# Substitutions in an antibody Fv against an LprI-like domain

A helical surface that mixes acidic, basic and nonpolar side chains poses a chemical problem: a binder has to cover the greasy patches without stranding the charges beside them, away from water. The site studied here was such a surface, on a lysozyme inhibitor LprI-like N-terminal domain-containing protein from Sphingomonadaceae. Every structure and binding outcome below came from computation, and none from experiment.

Target sequence: MLLIALLMAAAPMQSQATMNRSAGTSYAQADATMTAQWNRTYAYMKRRDAQDGSRGGGFGYAAALLESQRAWLKFRDTQCVIEGGQYAGGSAQGRTIAGCRTGLTQARTKQLKTMIWYQ

Starting Fv: VH: EVQLVQSGAEVKKPGASVKVSCKASGYTFTSYDIHWVRQAPGQGLEWIGYILPSLGSTTYRRKFQGRVTMTADTSTSTVYMELSSLRSEDTAVYYCARVKDGGSLTLVLEYWGQGTLVTVSS VL: DVQVTQSPSSLSASVGDRVTITCRSSQSTRLLPGLYPVSWYLHKPGKAPQLLIYEASNRASGVPDRFSGSGSGTDFTLTISSLQPEDFATYYCQQLKGYVITFGQGTKVEIK

Predicted starting complex, target first:
């Protein structure tokens, strides 16, 4: 009877410096993706306002979206200081902050995408 | 073209209030926040705060909290800034400004009203 | 609130001179990777402020090529490569932290 075992290859062990660089690169990529989605969603909300004849030029979706993004940026920064604080003074603090920012940025990108109601 | 036209100069006594208007045209009024900035004689520019006209929500610099009120009338595309309990230090030119479309997240102030001189004297 | 300091507070220059103005903040105001919310304005008595540079290095529409912005971290610079008669004015930098705008104290550029 032949047993086929699933081999889970262990990930290569990375130095702290390599993990810190990888975390910084992942954050920059997540930011670029969010920025592209932001531009699309913001343009959509401006079109929604232009098509809505109420309140002197629309409901104000674009302005509300701007305030939402501004608040989210403040949240990202303050939350990730808290999460990095577990490792204050150590080599893991920077990558923990970057990892926190990456996760929040990816989640925000998904939220921004779902705000385009008609595509 | 985007235009911001402000109300005329005001002369007030200490302890009074002043209400400055800023009428917007040439864009979708509800899509952009309006900022207020002042300059006292011999001084630099000082940011006061902003209003989102569609929501009526406001953010004020801490120094002005409790003395400033910003409101918007979407039917006339007009923003108002009221400053109460006036002191001589409030003598300034007051400007309204709208954010740049491609700089809204970074609060880039591209379009400015002509300014309103408010003089507070005994 | 972040503290924003311009240098110099004033300067005298001649038409054709290269002028450099610096804007320093007490802490980094970087908003996103590669994005600094730093703007530069020109202001003349009796006129509204005019946007020159936004997001550290972008020239606003209609602003001549002689104006440029640069910098990163806490230190930013406005450069006028060849001063013209219409450039004698007061210049302000603007920075943003926690969605509170702070202006520098201004730099007055006067004719020598």
């Amino acid at each position: 009877m032949l047993l086929i075992a699933l081999l889970m290859a262990a990930a290569p062990m990375q130095s702290q410096a390599t993990m810190n660089r990888s975390a910084g690169t992942s954050y920059a990529q997540a930011d670029a993706t969010m920025t592209a989605q932001w531009n699309r969603t913001y343009a959509y909300m401006k079109r929604r306002d232009a098509q809505d004849g109420s309140r002197g030029g629309g409901f104000g979706y674009a302005a509300a979206l701007l305030e939402s993004q501004r608040a989210w940026l403040k949240f990202r920064d303050t939350q990730c200081v808290i999460e990095g604080g577990q490792y204050a003074g150590g080599s893991a603090q920077g990558r923990t902050i970057a990892g926190c920012r990456t996760g929040l940025t990816q989640a925000r990108t998904k939220q921004l995408k779902t705000m385009i109601w008609y595509q | 073209e985007v235009q911001l036209v402000q109300s005329g100069a005001e002369v007030k006594k200490p302890g009074a209030s002043v209400k400055v208007s800023c009428k917007a045209s040439g864009y979708t009024f509800t899509s952009y926040d309006i900022h207020w900035v002042r300059q006292a004689p011999g001084q630099g520019l000082e940011w006061i705060g902003y209003i989102l006209p569609s929501l009526g929500s406001t953010t004020y610099r801490r120094k002005f909290q409790g003395r400033v009120t910003m409101t918007a009338d979407t039917s006339t595309s007009t923003v108002y800034m009221e400053l109460s309990s006036l002191r001589s230090e409030d003598t300034a030119v007051y400007y309204c400004a709208r954010v740049k479309d491609g700089g809204s997240l970074t609060l880039v102030l591209e379009y400015w009203g002509q300014g309103t001189l408010v003089t507070v004297s005994s | 609130d972040v503290q924003v300091t311009q240098s110099p507070s004033s300067l005298s220059a001649s038409v054709g001179d290269r002028v450099t103005i610096t804007c320093r903040s007490s802490q980094s105001t970087r908003l996103l990777p590669g994005l600094y919310p730093v703007s530069w304005y020109l202001h003349k008595p009796g006129k509204a402020p005019q946007l020159l540079i936004y997001e550290a290095s972008n020239r606003a529409s209609g602003v001549p090529d002689r104006f440029s912005g640069s910098g990163s971290g806490t230190d930013f610079t406005l450069t006028i490569s060849s001063l013209q008669p219409e450039d004698f004015a007061t210049y302000y930098c603007q920075q943003l932290k926690g969605y509170v705008i702070t202006f520098g104290q201004g730099t007055k550029v006067e004719i020598k």

Binder residues are marked VH or VL, and numbering runs sequentially along each chain rather than by an antibody scheme. Each design was built on the reference, meaning the best variant up to that point, and compared with it.

## Design 1: VL P33A and VL Y99F

Relative to the starting reference, VL P33A with VL Y99F seemed to favor complex formation in the model. In CDR-L1, alanine kept the proline's contacts with target Y27, A28 and D31 and added a backbone hydrogen bond to D31. Unlike proline, alanine has a backbone NH to donate. In CDR-L3, phenylalanine lay against target R70 and K74, as tyrosine had, and also reached the nonpolar L73.

Elsewhere, VH S104 gained packing against target Y42, and VL L32 against target M34. Either substitution could have been responsible, and both were carried forward.

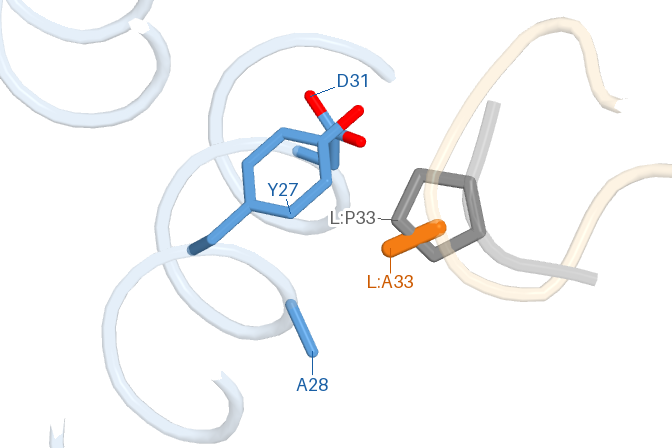
VL P33A beside target Y27, A28 and D31, with the old side chain in gray, the new one in orange and target residues in blue. Here and below, any dashes link polar atoms that lie close in one sampled model; some don't hold up in repeat predictions, and the text doesn't count them.

## Design 2: VL R30E

Versus the reference, VL R30E was predicted to bind better. Neither side chain held a lasting contact from this CDR-L1 position, and VH S104 lost its packing against target Y42, so direct contacts did not explain the gain. In the starting model, however, the arginine had sat near target R101, and reversing its charge may have eased a longer-range repulsion. The substitution was kept.

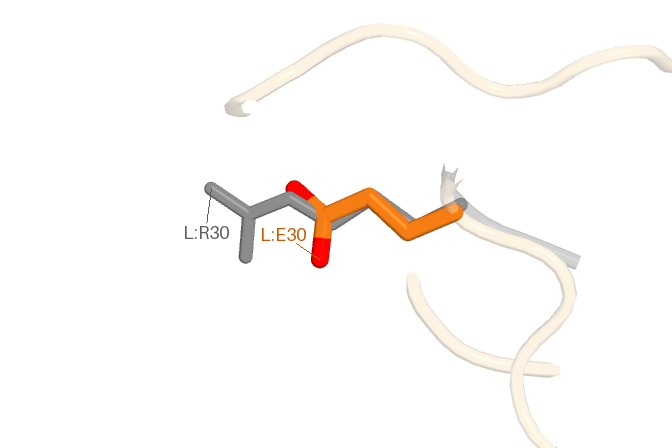
VL R30E, with no target residue close enough to be drawn.

## Design 3: VH F29S and VH D33Q

Given VH F29S and VH D33Q, the variant was expected to fall short of the reference in binding the target. Both lay in CDR-H1. VH D33 had formed a salt bridge with target R70, whereas the neutral glutamine hydrogen-bonded to target E67. VH F29 had only grazed target G56, and serine made no persistent contact.

VH T28 and T30 let go of target G57, and VH D101 lost its salt bridge to target K46, although the backbones of VH G102 and G103 gained hydrogen bonds to target Y42 and W38, respectively. The cost may have come from lost charge pairing or from removing a phenylalanine that commonly supports this loop. Neither substitution was kept.

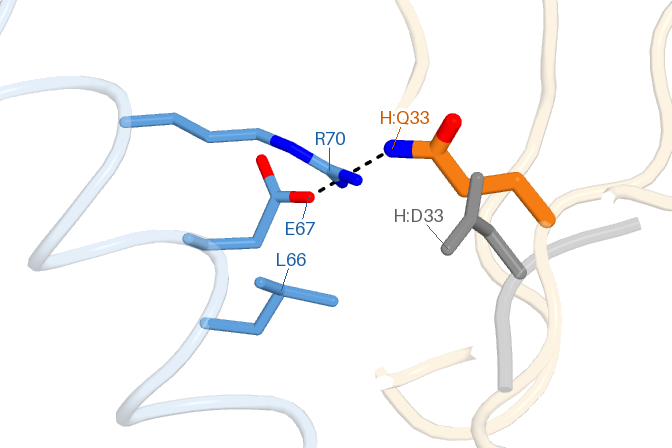
VH D33Q with target L66, E67 and R70.

## Design 4: VH D101E and VL L32F

Relative to the reference, VH D101E with VL L32F seemed to leave modelled complex formation essentially unaffected. In CDR-H3, the longer glutamate preserved the aspartate's salt bridge to target K46. In CDR-L1, phenylalanine retained the leucine's contacts with target D31 and M34 and extended to L73. Meanwhile VL L31 lost its packing against target L73, and VL A33 against target D31, which suggested that contact had been redistributed more than added. The reference stood.

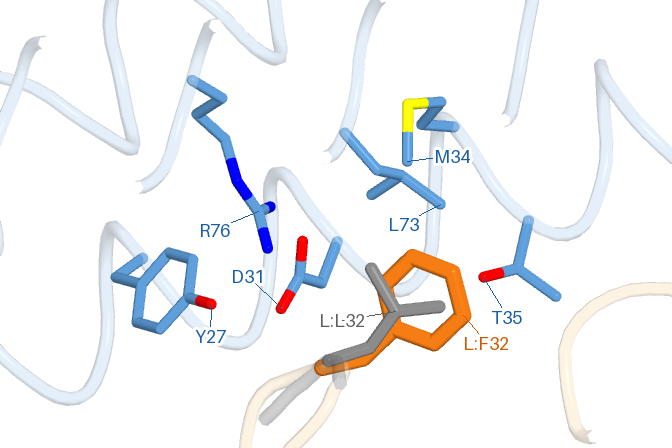
VL L32F among target Y27, D31, M34, T35, L73 and R76.

## Design 5: VH G102E and VH S104D

Versus the reference, the CDR-H3 pair VH G102E and VH S104D was computed to bind better. Where glycine had made no stable contact, glutamate rested against target Y42 and K46 and formed a salt bridge with the lysine. Its methylenes suited the aromatic neighbor and its carboxylate the basic one. Aspartate at VH 104 kept the backbone hydrogen bond to target R70 but gave up the serine's contact with target L66.

The VH G103 backbone gained a hydrogen bond to target Y42, while VH D101 relinquished target K46 and VH T28 and T30 lost target G57. A better-packed charge pair was a plausible source of the gain, though neither substitution was tested alone. Both entered the reference.

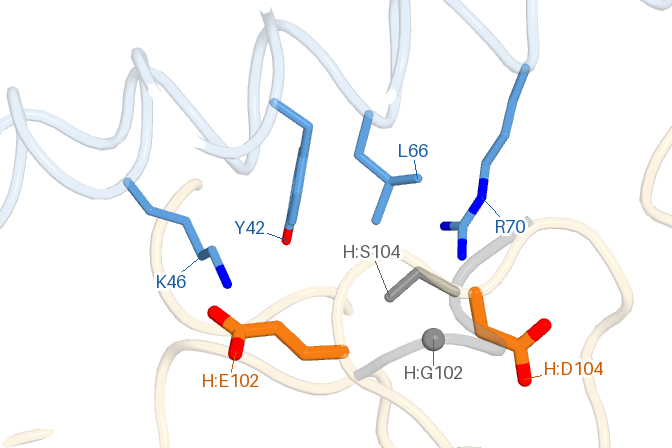
VH S104D and VH G102E with target Y42, K46, L66 and R70.

## Design 6: VH D104R

Given VH D104R, the variant was expected to roughly equal the reference in binding. Arginine made the same backbone hydrogen bond to target R70 as aspartate. Tolerance of a full charge reversal implied that this position worked mainly through its main chain. Aspartate was retained.

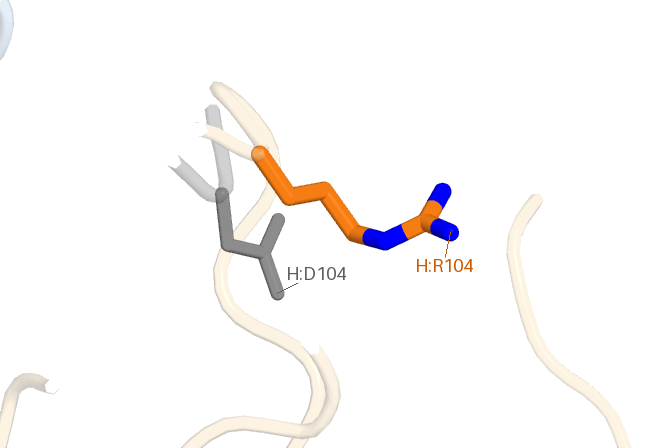
VH D104R, with no target residue near enough to appear.

## Design 7: VH L55V and VH G103F

Relative to the reference, VH L55V with VH G103F was predicted to disfavor complex formation. In CDR-H2, leucine had covered target A63 and A64, while the shorter valine merely brushed target E67. In CDR-H3, phenylalanine replaced the glycine's backbone hydrogen bond to target Y42 with packing against that residue. VH Y50 also lost its hydrogen bonds to target E67 and R70. Poorer coverage of the alanines and the loss of polar contacts could each have contributed, and the pair was set aside.

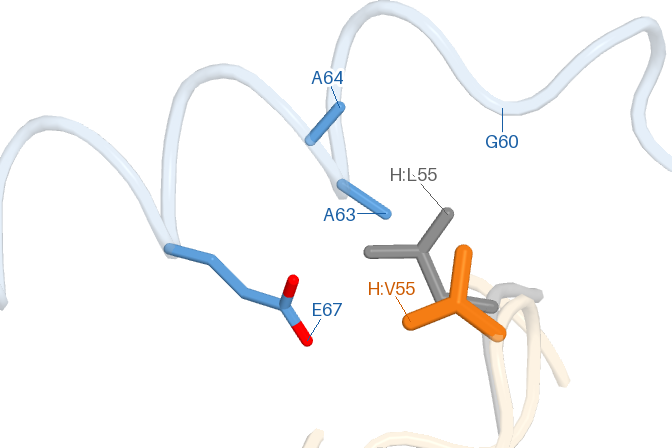
VH L55V near target G60, A63, A64 and E67.

## Design 8: VH L105E

Versus the reference, VH L105E was modelled as binding worse. This CDR-H3 leucine had lain against target Q69 and L73. Glutamate kept L73, lost Q69 and gained a salt bridge with target R70. The new pair probably did not repay the cost of stripping water from a carboxylate in a partly nonpolar spot, particularly as R70 already had a partner in VH D33. Leucine stayed.

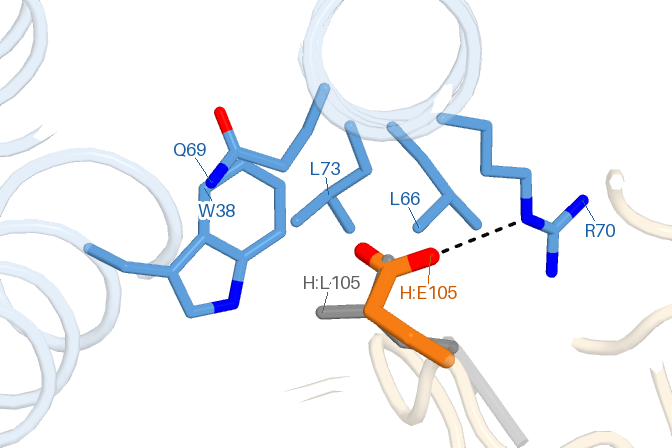
VH L105E with target W38, L66, Q69, R70 and L73.

## Design 9: VH L55V and VH E102Y

Given VH L55V and VH E102Y, binding was expected to fall short of the reference. Valine made only glancing contact with target A63, A64 and E67, where leucine had packed against the alanines. Tyrosine still rested on target Y42 and K46 but could not reproduce the glutamate's salt bridge. Target E67 gained a hydrogen bond from VH S57 and lost that from VH Y50. The effects of shorter reach and lost charge could not be separated, and neither substitution was adopted.

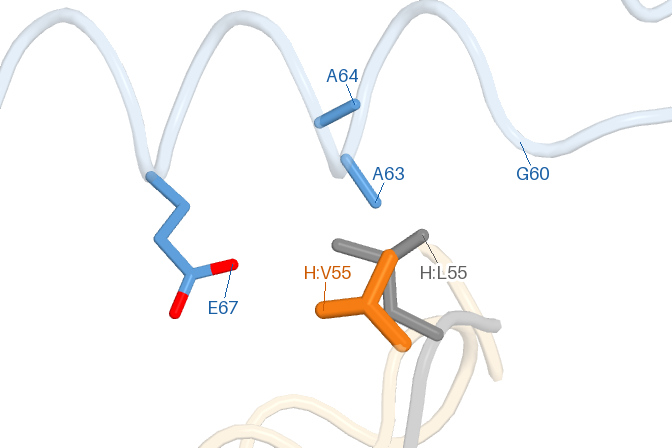
VH L55V alongside target G60, A63, A64 and E67.

## Design 10: VH G103K

Relative to the reference, VH G103K appeared to leave predicted complex formation about unchanged. Lysine leaned on target Y42 in place of the glycine's backbone hydrogen bond, and VH S31 gained a hydrogen bond to target K46. These exchanges may have balanced, so glycine did not seem essential here. The reference was left as it was.

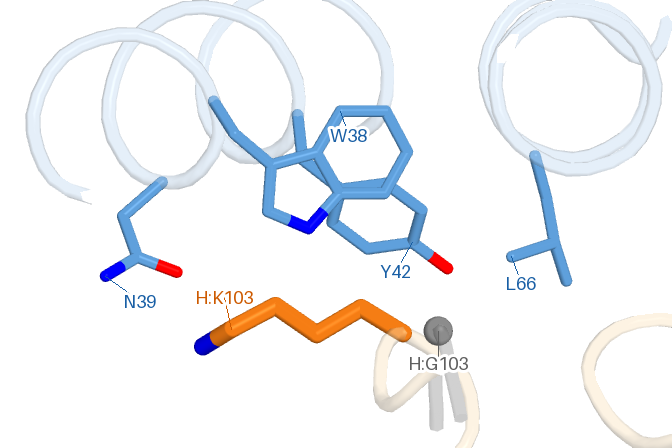
VH G103K with target W38, N39, Y42 and L66.

## Design 11: VH D33N and VH S54N

Versus the reference, VH D33N with VH S54N was predicted to bind worse. Asparagine at VH 33 removed a negative charge from the vicinity of target E67, but reduced the salt bridge with target R70 to a hydrogen bond. In CDR-H2, VH S54 had skimmed target A63, and asparagine spread equally faint contact over target R55, G57 to G60 and A63. VH Y50 lost its hydrogen bond to target E67.

As in design 3, neutralizing VH D33 accompanied a decline, although a second substitution again clouded the cause. The pair was dropped.

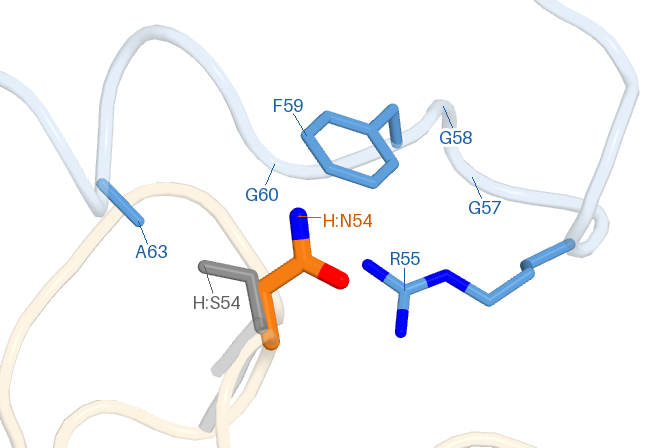
VH S54N near target R55, G57, G58, F59, G60 and A63.

## Design 12: VH E102Y and VL F99E

Given VH E102Y and VL F99E, the variant was expected to fall far short of the reference in binding. Tyrosine contacted target Y42, K46 and A62 but forfeited the salt bridge to K46. VL F99 had covered target R70 and L73, whereas glutamate scarcely reached R70 and A71 and formed no salt bridge. VH Y50 lost its hydrogen bond to target R70.

VH E102Y had also been part of the smaller decline in design 9, which hinted that losing the VL ring was costly without isolating its effect. Neither substitution was carried forward.

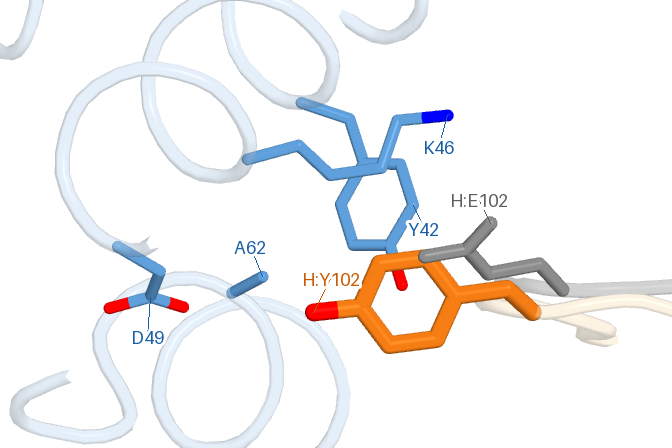
VH E102Y with target Y42, K46, D49 and A62.

## Design 13: VH D33P

Relative to the reference, VH D33P seemed to strongly disfavor complex formation in the model. The salt bridge to target R70 gave way to marginal contact, and VH Y50 lost its hydrogen bond to target E67. This lone substitution tied the loss to VH 33 and agreed with the glutamine and asparagine designs in pointing to the charge. Proline may also have strained the backbone, which could account for the larger penalty. Aspartate remained.

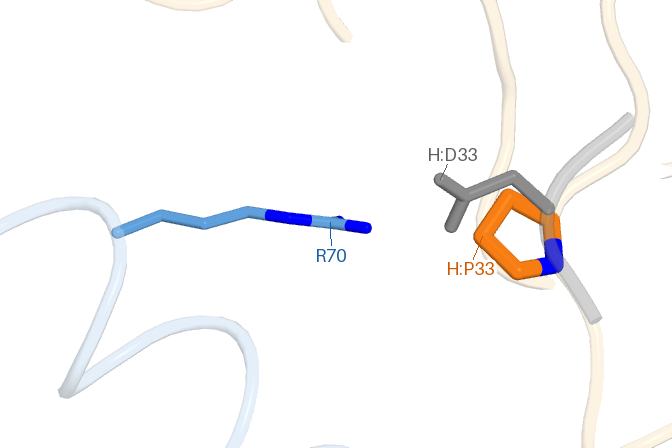
VH D33P beside target R70.

## Design 14: VL L32F

Versus the reference, VL L32F alone was computed to bind about equally well. Leucine touched target D31 in this background, and phenylalanine added target M34 and L73. As in design 4, the larger ring reached more of the target without an evident benefit, for reasons the contacts did not reveal. Leucine was kept.

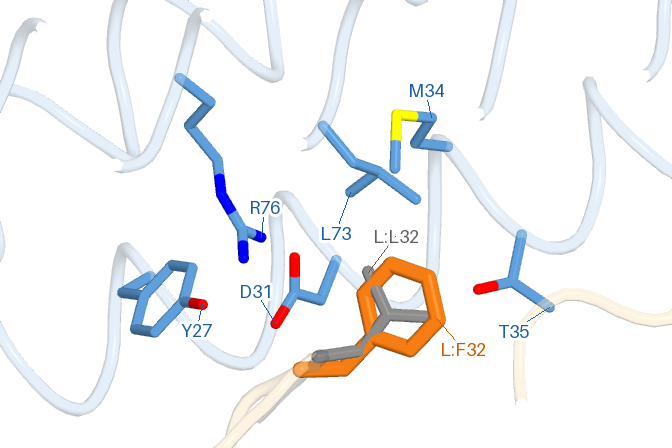
VL L32F with target Y27, D31, M34, T35, L73 and R76.

## Design 15: VH L55I

Given VH L55I, the variant was expected to roughly match the reference in binding. Isoleucine shifted the packing from target A63 and A64 to G60, A63 and E67, and VH Y50 gained packing against target E67. Isoleucine is branched like valine but as large as leucine, so the weak contacts of valine more likely reflected its size than its branching. The reference did not change.

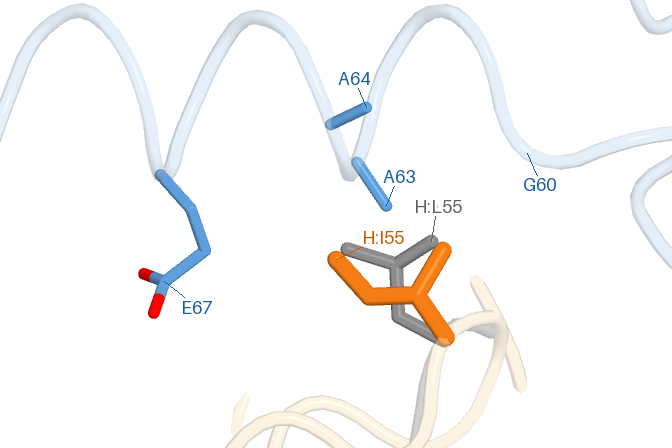
VH L55I among target G60, A63, A64 and E67.

## The highest-ranked design

Design 5 ranked best overall, carrying VH G102E and S104D together with VL R30E, P33A and Y99F. It was predicted to bind far better than the starting Fv, although its interface was modelled with only moderate confidence.

Final Fv: VH: EVQLVQSGAEVKKPGASVKVSCKASGYTFTSYDIHWVRQAPGQGLEWIGYILPSLGSTTYRRKFQGRVTMTADTSTSTVYMELSSLRSEDTAVYYCARVKDEGDLTLVLEYWGQGTLVTVSS VL: DVQVTQSPSSLSASVGDRVTITCRSSQSTELLAGLYPVSWYLHKPGKAPQLLIYEASNRASGVPDRFSGSGSGTDFTLTISSLQPEDFATYYCQQLKGFVITFGQGTKVEIK

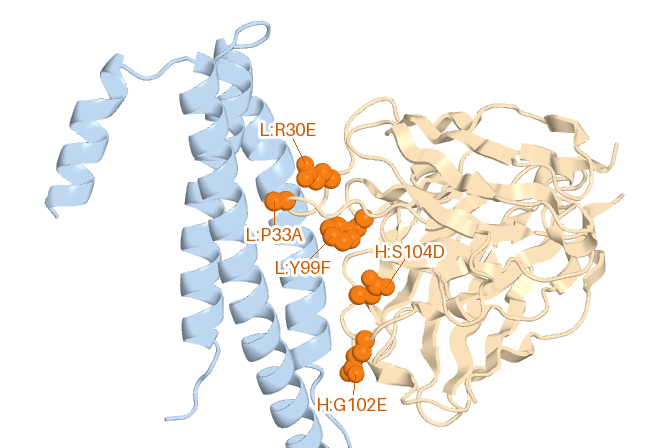
The whole final complex, with the target in pale blue, the binder in pale orange and the side chains that differ from the start as orange spheres.

## What this target wants from a binder

The predictions favored acidic side chains placed against particular basic residues: aspartate at VH 33 for target R70, and glutamate at VH 102 for target K46, the latter supported only by paired substitutions. Glutamate was also preferred to arginine at VL 30, despite making no lasting contact. VH Y50 was never varied, but its hydrogen bonding to target E67 or R70 was disrupted in several lower-ranked designs.

Around these polar contacts, the models favored nonpolar cover: leucine at VH 105 against target Q69 and L73, phenylalanine at VL 99 over target R70 and L73, and leucine or isoleucine at VH 55 near target A63. The unvaried VH L52 and VL L31 added to this packing, and alanine at VL 33 allowed backbone hydrogen bonds to target Y27 and D31. VH 103, VH 104 and VL 32 each tolerated a larger side chain without predicted gain.

The predictions argued most directly against proline at VH 33 and glutamate at VH 105. With less certainty, they also disfavored neutral amides at VH 33, valine at VH 55, tyrosine at VH 102 and glutamate at VL 99. Even beside target R70, they favored keeping a well-packed nonpolar side chain over exchanging it for another acid.